# Minibinder mutations against a bacterial DinB-like domain

The site on this bacterial DinB-like domain-containing protein mixes two kinds of chemistry. A helical face sets hydrophobic side chains among arginines and acids, and beside it runs a proline-rich loop. A binder has to cover the nonpolar surface without leaving nearby charges and polar groups stripped of water and unpaired.

Target sequence: MSDLAGLLRRLEDAKGELLSSLDGLGPEEFGWQRDSRSIRRAVEETVDRFNLYFSRYLARALGLPPPPCIVPAQLGSAREAAIAVQIAHRRLGNLLHDLRPEDLSRTVTIEGEGTVGLAALLERAVEQYRRCRDEVLTLRRAREEASGSP

Starting binder, 66 residues, with two helices facing the site: MSKKEKLYERELETLEEFMEDAIKELVKIVANSGDDGDDDDEEEFIDLKRILAKLVIYYINILLAF

Backbone model:
Amino acid sequence: MSDLAGLLRRLEDAKGELLSSLDGLGPEEFGWQRDSRSIRRAVEETVDRFNLYFSRYLARALGLPPPPCIVPAQLGSAREAAIAVQIAHRRLGNLLHDLRPEDLSRTVTIEGEGTVGLAALLERAVEQYRRCRDEVLTLRRAREEASGSP
Amino acid sequence: MSKKEKLYERELETLEEFMEDAIKELVKIVANSGDDGDDDDEEEFIDLKRILAKLVIYYINILLAF
Repeated sequence: MSDLAGLLRRLEDAKGELLSSLDGLGPEEFGWQRDSRSIRRAVEETVDRFNLYFSRYLARALGLPPPPCIVPAQLGSAREAAIAVQIAHRRLGNLLHDLRPEDLSRTVTIEGEGTVGLAALLERAVEQYRRCRDEVLTLRRAREEASGSP
Repeated sequence: MSKKEKLYERELETLEEFMEDAIKELVKIVANSGDDGDDDDEEEFIDLKRILAKLVIYYINILLAF
């Protein structure tokens, strides 16, 4: 059982972990692909999931308006990616600004998933950041190995 | 003031902060131009312009929804 303060702290930590994994990343590393996967793609998917899934369904669970006009992420660089992550995170935080512990029991119905609790959505957001961080680090190591680094 | 209006005010404030940061970085690139790193500075400048344009579009969309 996670309390609200603990969930929010883990969400902030996970964002910071992802952002740290992008430190020092050059343009060739950002776009480098293995098996149709790249750091660009991983972060684009994560930003899209925050903007189109987490923020949308959290707003709905809280009785707030849907997010205005969101377009799919198209990230040209690691710098742009880091800023996009920070913005998506802050937008989620704006929705959570007045959140009370009793709101954790709120739910939303999501097609194909049924009824999902607000606490579960926040847990999924933490997991999304961490999966993205793990893929970024994996791809960085894979590129280093492919380039012949010792 | 409704919950919607408070949310949109926070969204506008967030976007203003990120726009200010992007502008400060662009000013730094212009102030430091001509030393070295022409290709790197140009890519960073282009990146920041793309970011700023997207932020302005989001900002306008929130104002229109208000």

All structures and outcomes here are computed, and none is measured. Each mutant is made from the best design so far, the incumbent, and compared with it. Mutations are always in the binder.

1. F18T replaces a helix 1 ring that lies against target Q86, I87 and R90. The mutant is predicted to bind about as strongly as the incumbent, and the mutation is not kept. T18 only grazes target I83 and I87. Contacts shift elsewhere too, but do not clearly explain why losing the ring is tolerated.

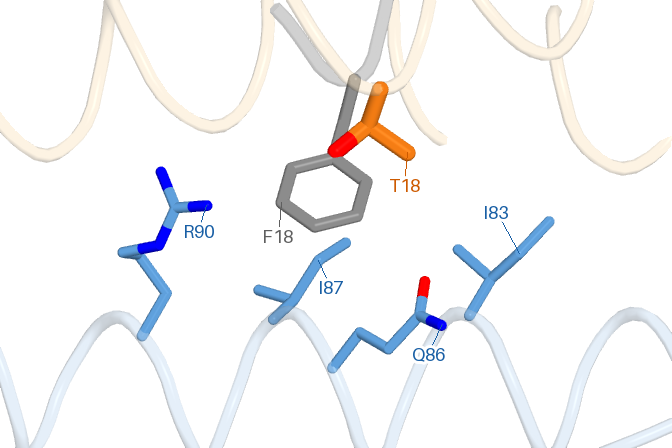
F18T with the old side chain in gray, the new one in orange, and target I83, Q86, I87 and R90 in blue. These views use one predicted model apiece and draw its polar contacts as dashes; some don't hold up in repeat predictions, and the text doesn't count them.

2. I51N changes a helix 2 residue that rests on target E80 and I83. For predicted binding, the mutation is detrimental, and I51 stays. N51 still meets E80 but no longer reaches I83. A polar amide is probably a poor cover for that hydrophobic side chain.

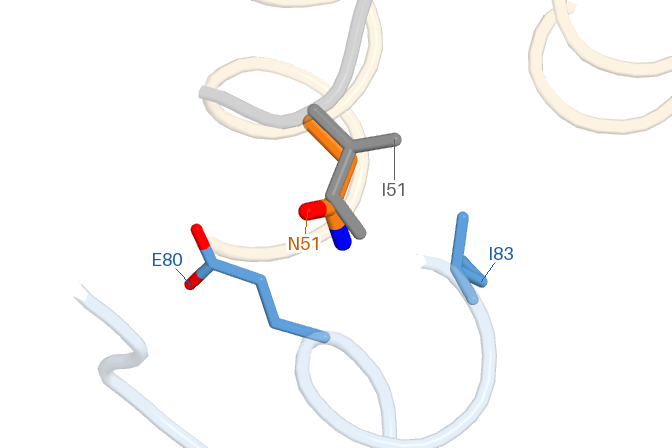
I51N beside target E80 and I83.

3. E25Q neutralizes a helix 1 glutamate that forms a salt bridge with target R79. Modelled binding is preserved, and the incumbent stands. Q25 has no lasting contact with the target. The bridge seems dispensable, perhaps because binder E44 also pairs with R79.

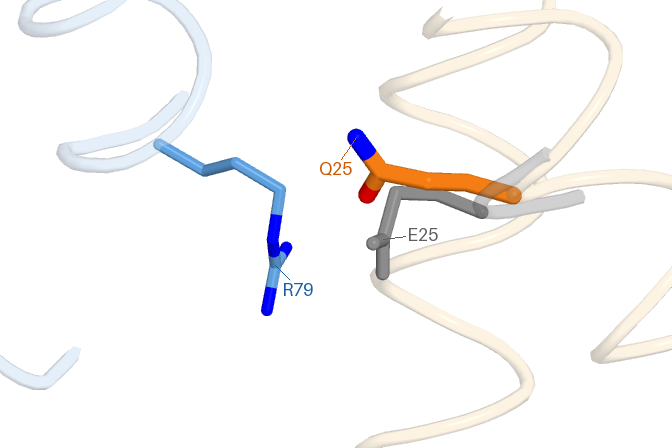
E25Q with target R79.

4. E43D shortens a helix 2 acid that only brushes target P27. The mutant is expected to bind about as well as the incumbent and is set aside. D43 makes no stable contact, consistent with a position at the margin of the interface.

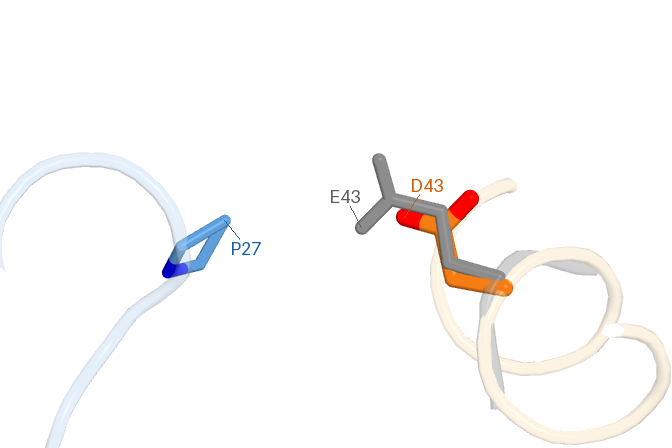
E43D with target P27.

5. E44D shortens the next acid in helix 2, which both lies against target R79 and pairs with its charge. The computed effect on binding is neutral, so E44 remains. D44 gives up the packing but keeps the salt bridge, suggesting that the extra methylene adds little.

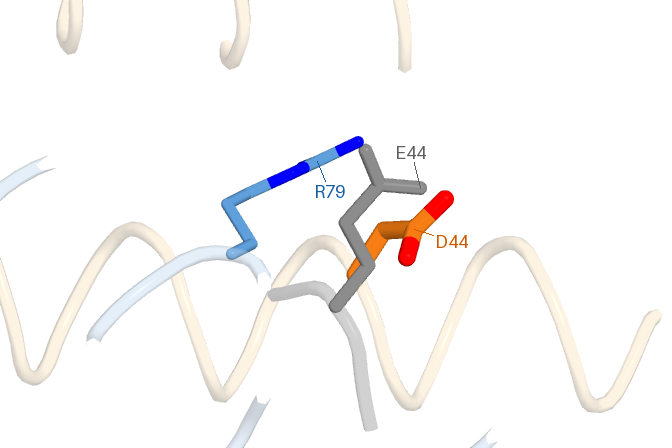
E44D with target R79.

6. K3R alters a lysine at the start of helix 1 that leans on target L64. Predicted binding is improved, and this mutant becomes the incumbent. R3 keeps the L64 contact and adds a hydrogen bond to the backbone of target L62. The longer reach and multiple donors of arginine likely suit the exposed backbone where the target helix ends.

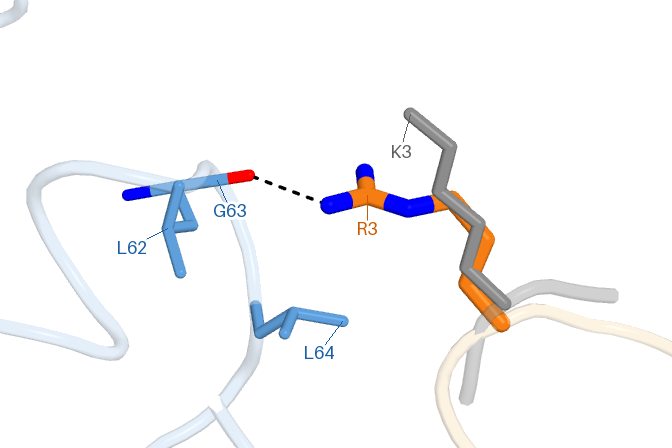
K3R beside target L62, G63 and L64.

7. E11L replaces a helix 1 glutamate that packs against target R91, forms a salt bridge with it and hydrogen bonds to target N94. The mutant is predicted to bind more strongly than the incumbent and takes its place. L11 itself only skims target P67, P68 and N94. However, binder Y58 now settles on P68 and hydrogen bonds to its backbone. A nonpolar residue here may help the binder seat against the proline loop, outweighing the lost polar bonds.

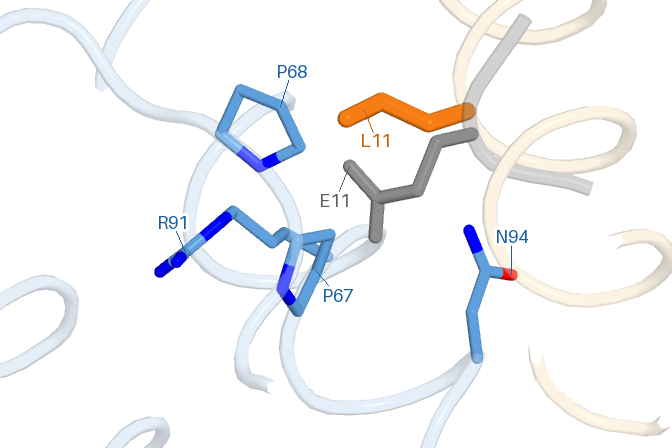
E11L among target P67, P68, R91 and N94.

8. L15F enlarges a helix 1 leucine that sits on target I87. For modelled binding, the mutation is strongly detrimental and is discarded. F15 still touches I87, but binder Y8 loses target P68 and binder F18 loses target I83. The ring may be too bulky for this spot, displacing its neighbors.

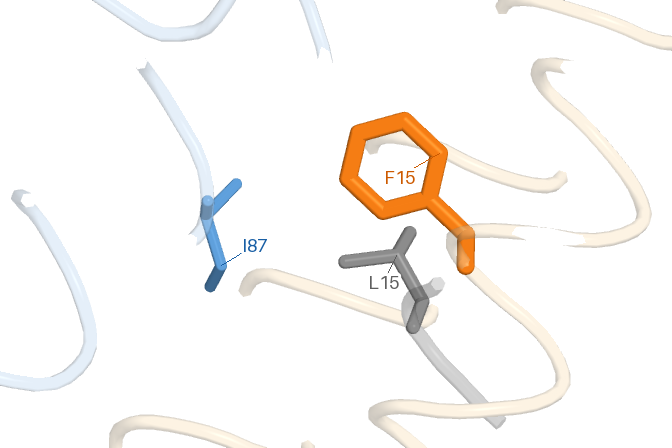
L15F with target I87.

9. L48I swaps in an isomer for a helix 2 leucine that lies along target R79. Computed binding is severely impaired, so L48 stays. I48 also lies along R79, and the contacts offer no explanation for the drop.

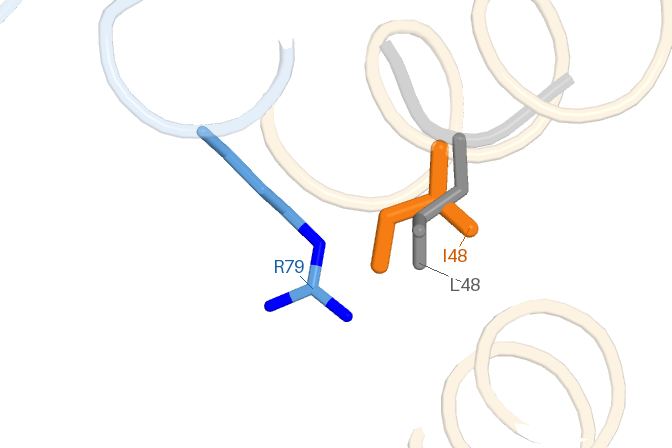
L48I with target R79.

10. K4R changes a helix 1 lysine that rests on target P65. The mutant is predicted to match the incumbent in binding and is not adopted. R4 makes the same contact. Either side chain can presumably lay its aliphatic stem on the proline, and the guanidinium finds no new partner.

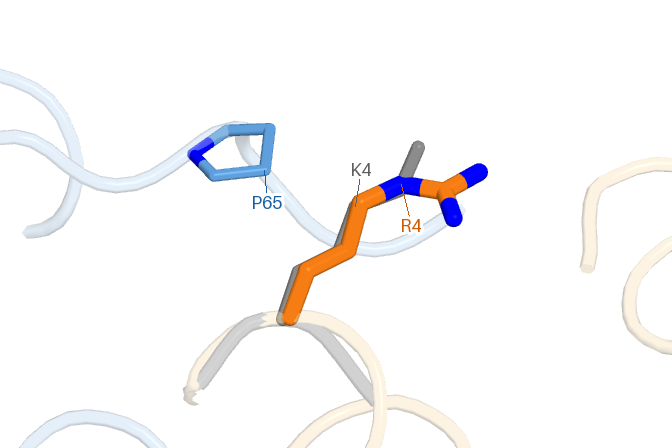
K4R with target P65.

11. T14D puts an acid in helix 1 where threonine packs against target R90. The expected effect on binding is neutral, and T14 is retained. D14 keeps the packing and adds a salt bridge to R90 and a hydrogen bond to target N94. These bonds may only repay the cost of desolvating the carboxylate.

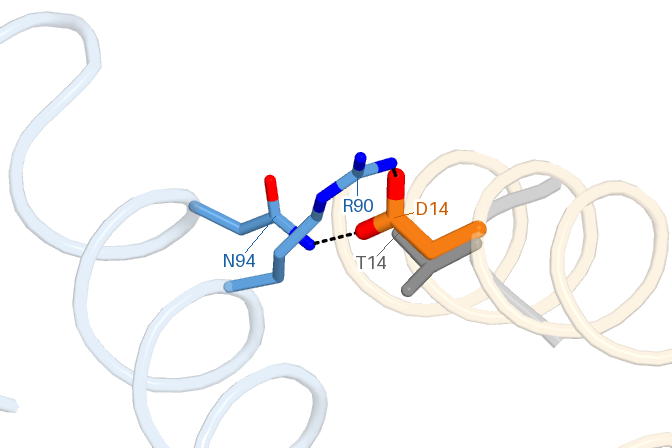
T14D beside target R90 and N94.

12. I62K puts a charge in helix 2 where isoleucine covers target P68. Predicted binding is greatly impaired, and the mutation is dropped. The mutant cannot be placed on the target with confidence, so its contacts are unknown. Loss of a hydrophobic partner for the proline is a plausible cause.

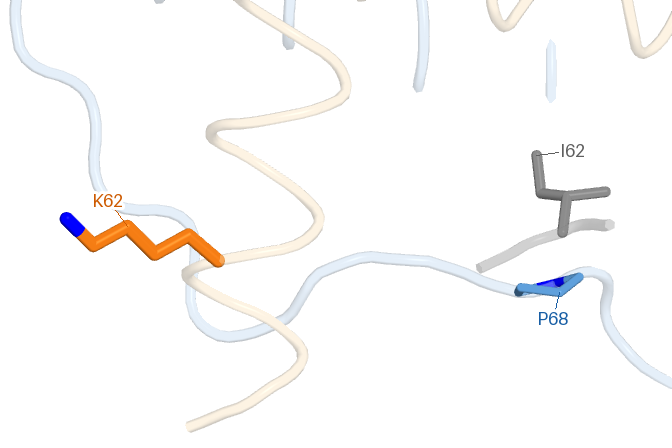
I62K near target P68, with the mutant superimposed on the earlier design's pose.

13. L7R replaces a helix 1 leucine that nestles against target N94 and L95. The mutant is predicted to bind far less strongly than the incumbent, which stands. R7 still touches L95 and gains a hydrogen bond to the backbone of target P65. Meanwhile, binder R3 loses its bond to target L62, and binder R10 loses its bonds to target H97 and D98. The long, charged side chain appears to unsettle this end of the helix.

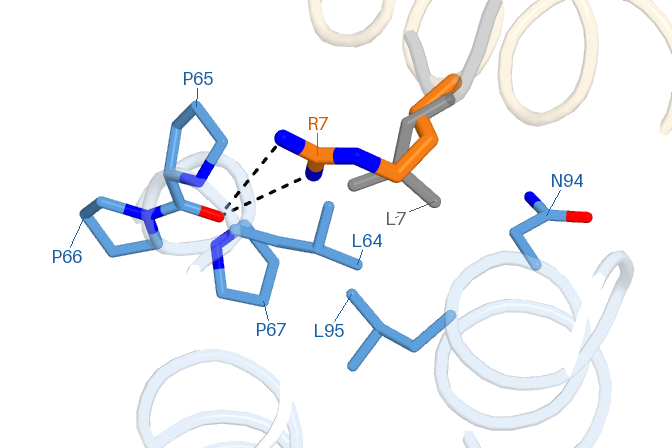
L7R among target L64, P65, P66, P67, N94 and L95.

14. D47E lengthens a helix 2 acid that hydrogen bonds to target S77 and sits near the like charge of target E80. For computed binding, the mutation is neutral, and it is not carried forward. E47 keeps the S77 bond, touches target R79 and is no longer close to E80, with no apparent net benefit.

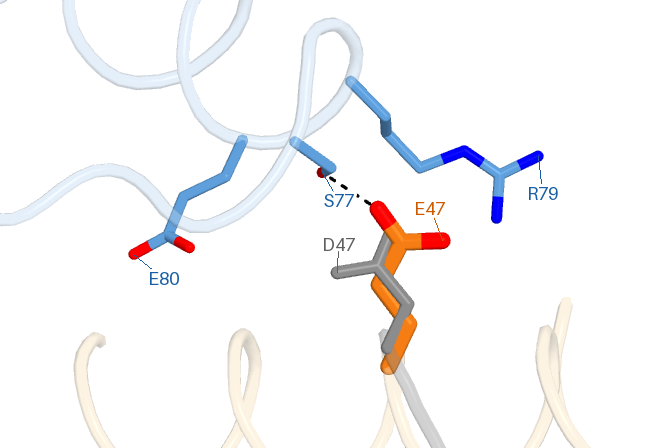
D47E beside target S77, R79 and E80.

15. L48T puts a small polar residue in place of the helix 2 leucine along target R79. Modelled binding is preserved, and the incumbent is unchanged. T48 hydrogen bonds to R79, while binder E44 loses its salt bridge there, possibly an even trade. Threonine is β-branched like isoleucine, so branching alone cannot account for the L48I result.

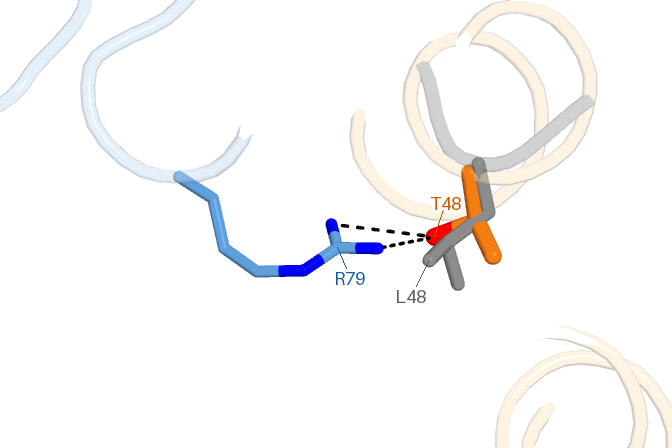
L48T with target R79.

16. A22L enlarges a helix 1 alanine that has no consistent contact with the target. The mutant is expected to bind more strongly than the incumbent and replaces it. L22 reaches target I83, and the salt bridge to target R79 passes from binder E44 to binder E25. The gain probably comes from covering hydrophobic surface that alanine is too short to reach.

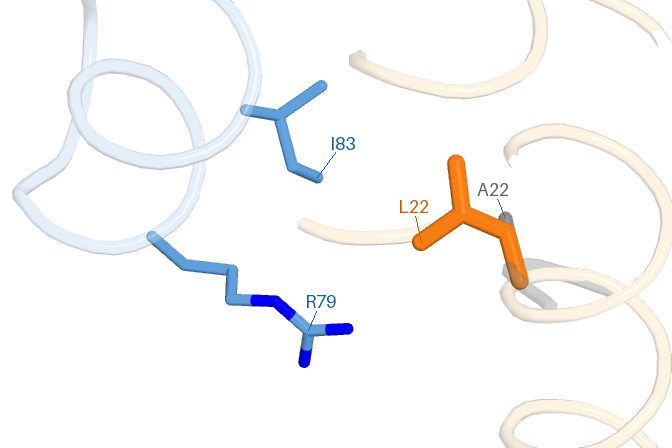
A22L beside target R79 and I83.

17. D47E is tested again, now with L22 present. Binder D47 still bonds to target S77 and lies near target E80. For predicted binding, the mutation is detrimental, and D47 stays. E47 bonds to and packs against S77, but this time remains close to E80, and binder Y58 loses its hydrogen bond to the backbone of target P68. The longer acid may be tolerated only when it can avoid the like charge.

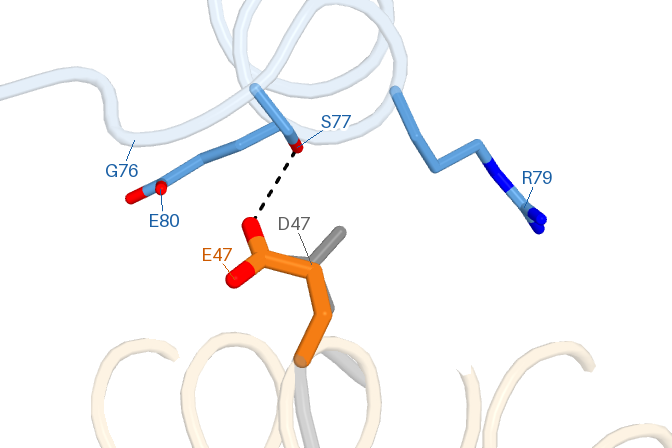
D47E beside target G76, S77, R79 and E80.

18. L11Q returns a polar side chain to the helix 1 position where leucine now rests on target P68. Computed binding is sharply impaired, and L11 is kept. Q11 turns to target R91 and N94, hydrogen bonding to the latter much as the original glutamate does, and binder Y58 comes off P68. This supports the inference that position 11 serves best as a nonpolar partner for the loop.

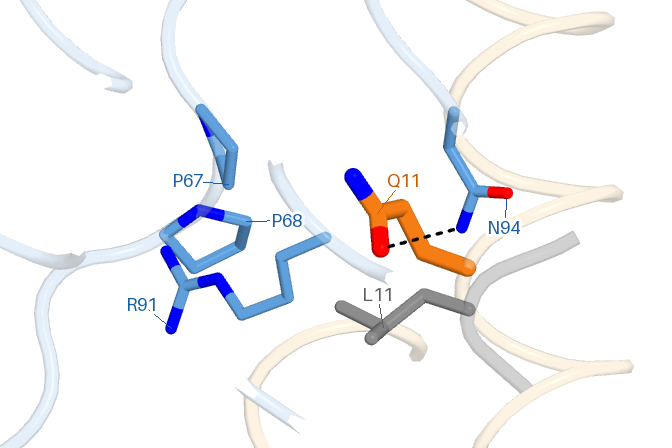
L11Q among target P67, P68, R91 and N94.

19. F18V shrinks the helix 1 ring, which now spans target I83, Q86 and I87. The mutant is predicted to bind less strongly than the incumbent and is not kept. V18 makes only glancing contact with I83 and I87, and binder Y58 leaves target P68 to hydrogen bond with target R91. Since the similarly sized threonine is tolerated in the starting design, the ring's value may depend on the surrounding mutations.

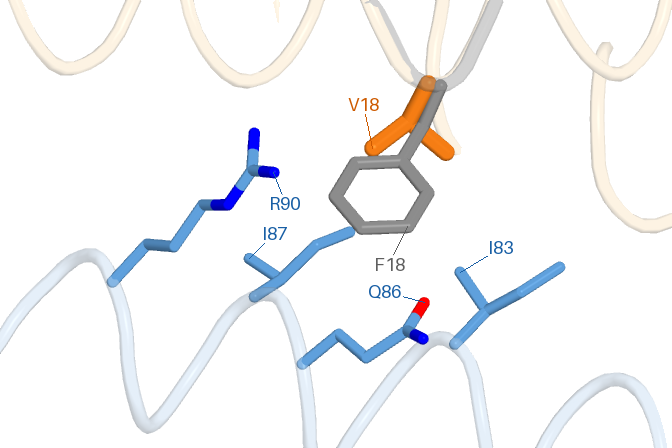
F18V beside target I83, Q86, I87 and R90.

The best design overall carries K3R, E11L and A22L. It is predicted to bind far more strongly than the starting design, with a confidently modelled interface.

Final sequence: MSRKEKLYERLLETLEEFMEDLIKELVKIVANSGDDGDDDDEEEFIDLKRILAKLVIYYINILLAF

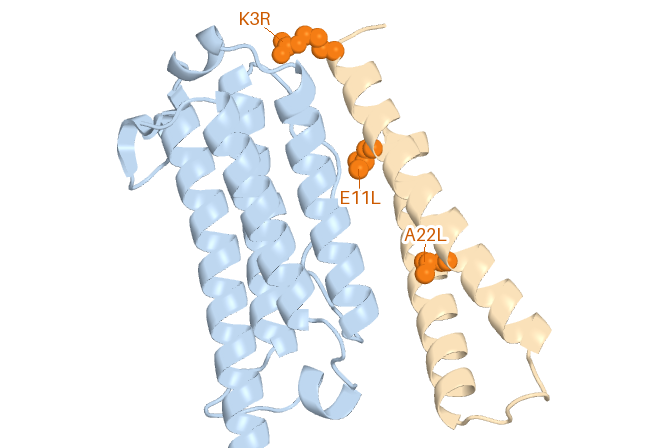
The final complex, with the target in pale blue, the binder in pale orange and the side chains that differ from the start as orange spheres.

The predictions favor nonpolar cover on two parts of this target. On the helical face, binder L15, F18, L22 and I51 cover target I83 and I87. At the proline loop, binder L7, L11 and I62 meet target P67 and P68, with L7 also reaching target L95. Binder Y58 accompanies them on P68, although it is never mutated. At the edge, arginine is favored at binder position 3, where it can bond to the backbone of target L62.

The predictions are less demanding about the acids facing target R79 and R90: removing the salt bridge at binder position 25, or adding one at 14, changes little. Position 48 accepts leucine or threonine. The binder changes they disfavor are arginine at 7, glutamate or glutamine at 11, a ring at 15, isoleucine at 48, asparagine at 51 and lysine at 62. In the final design, valine at 18 and a longer acid at 47, near target E80, are also predicted to weaken binding.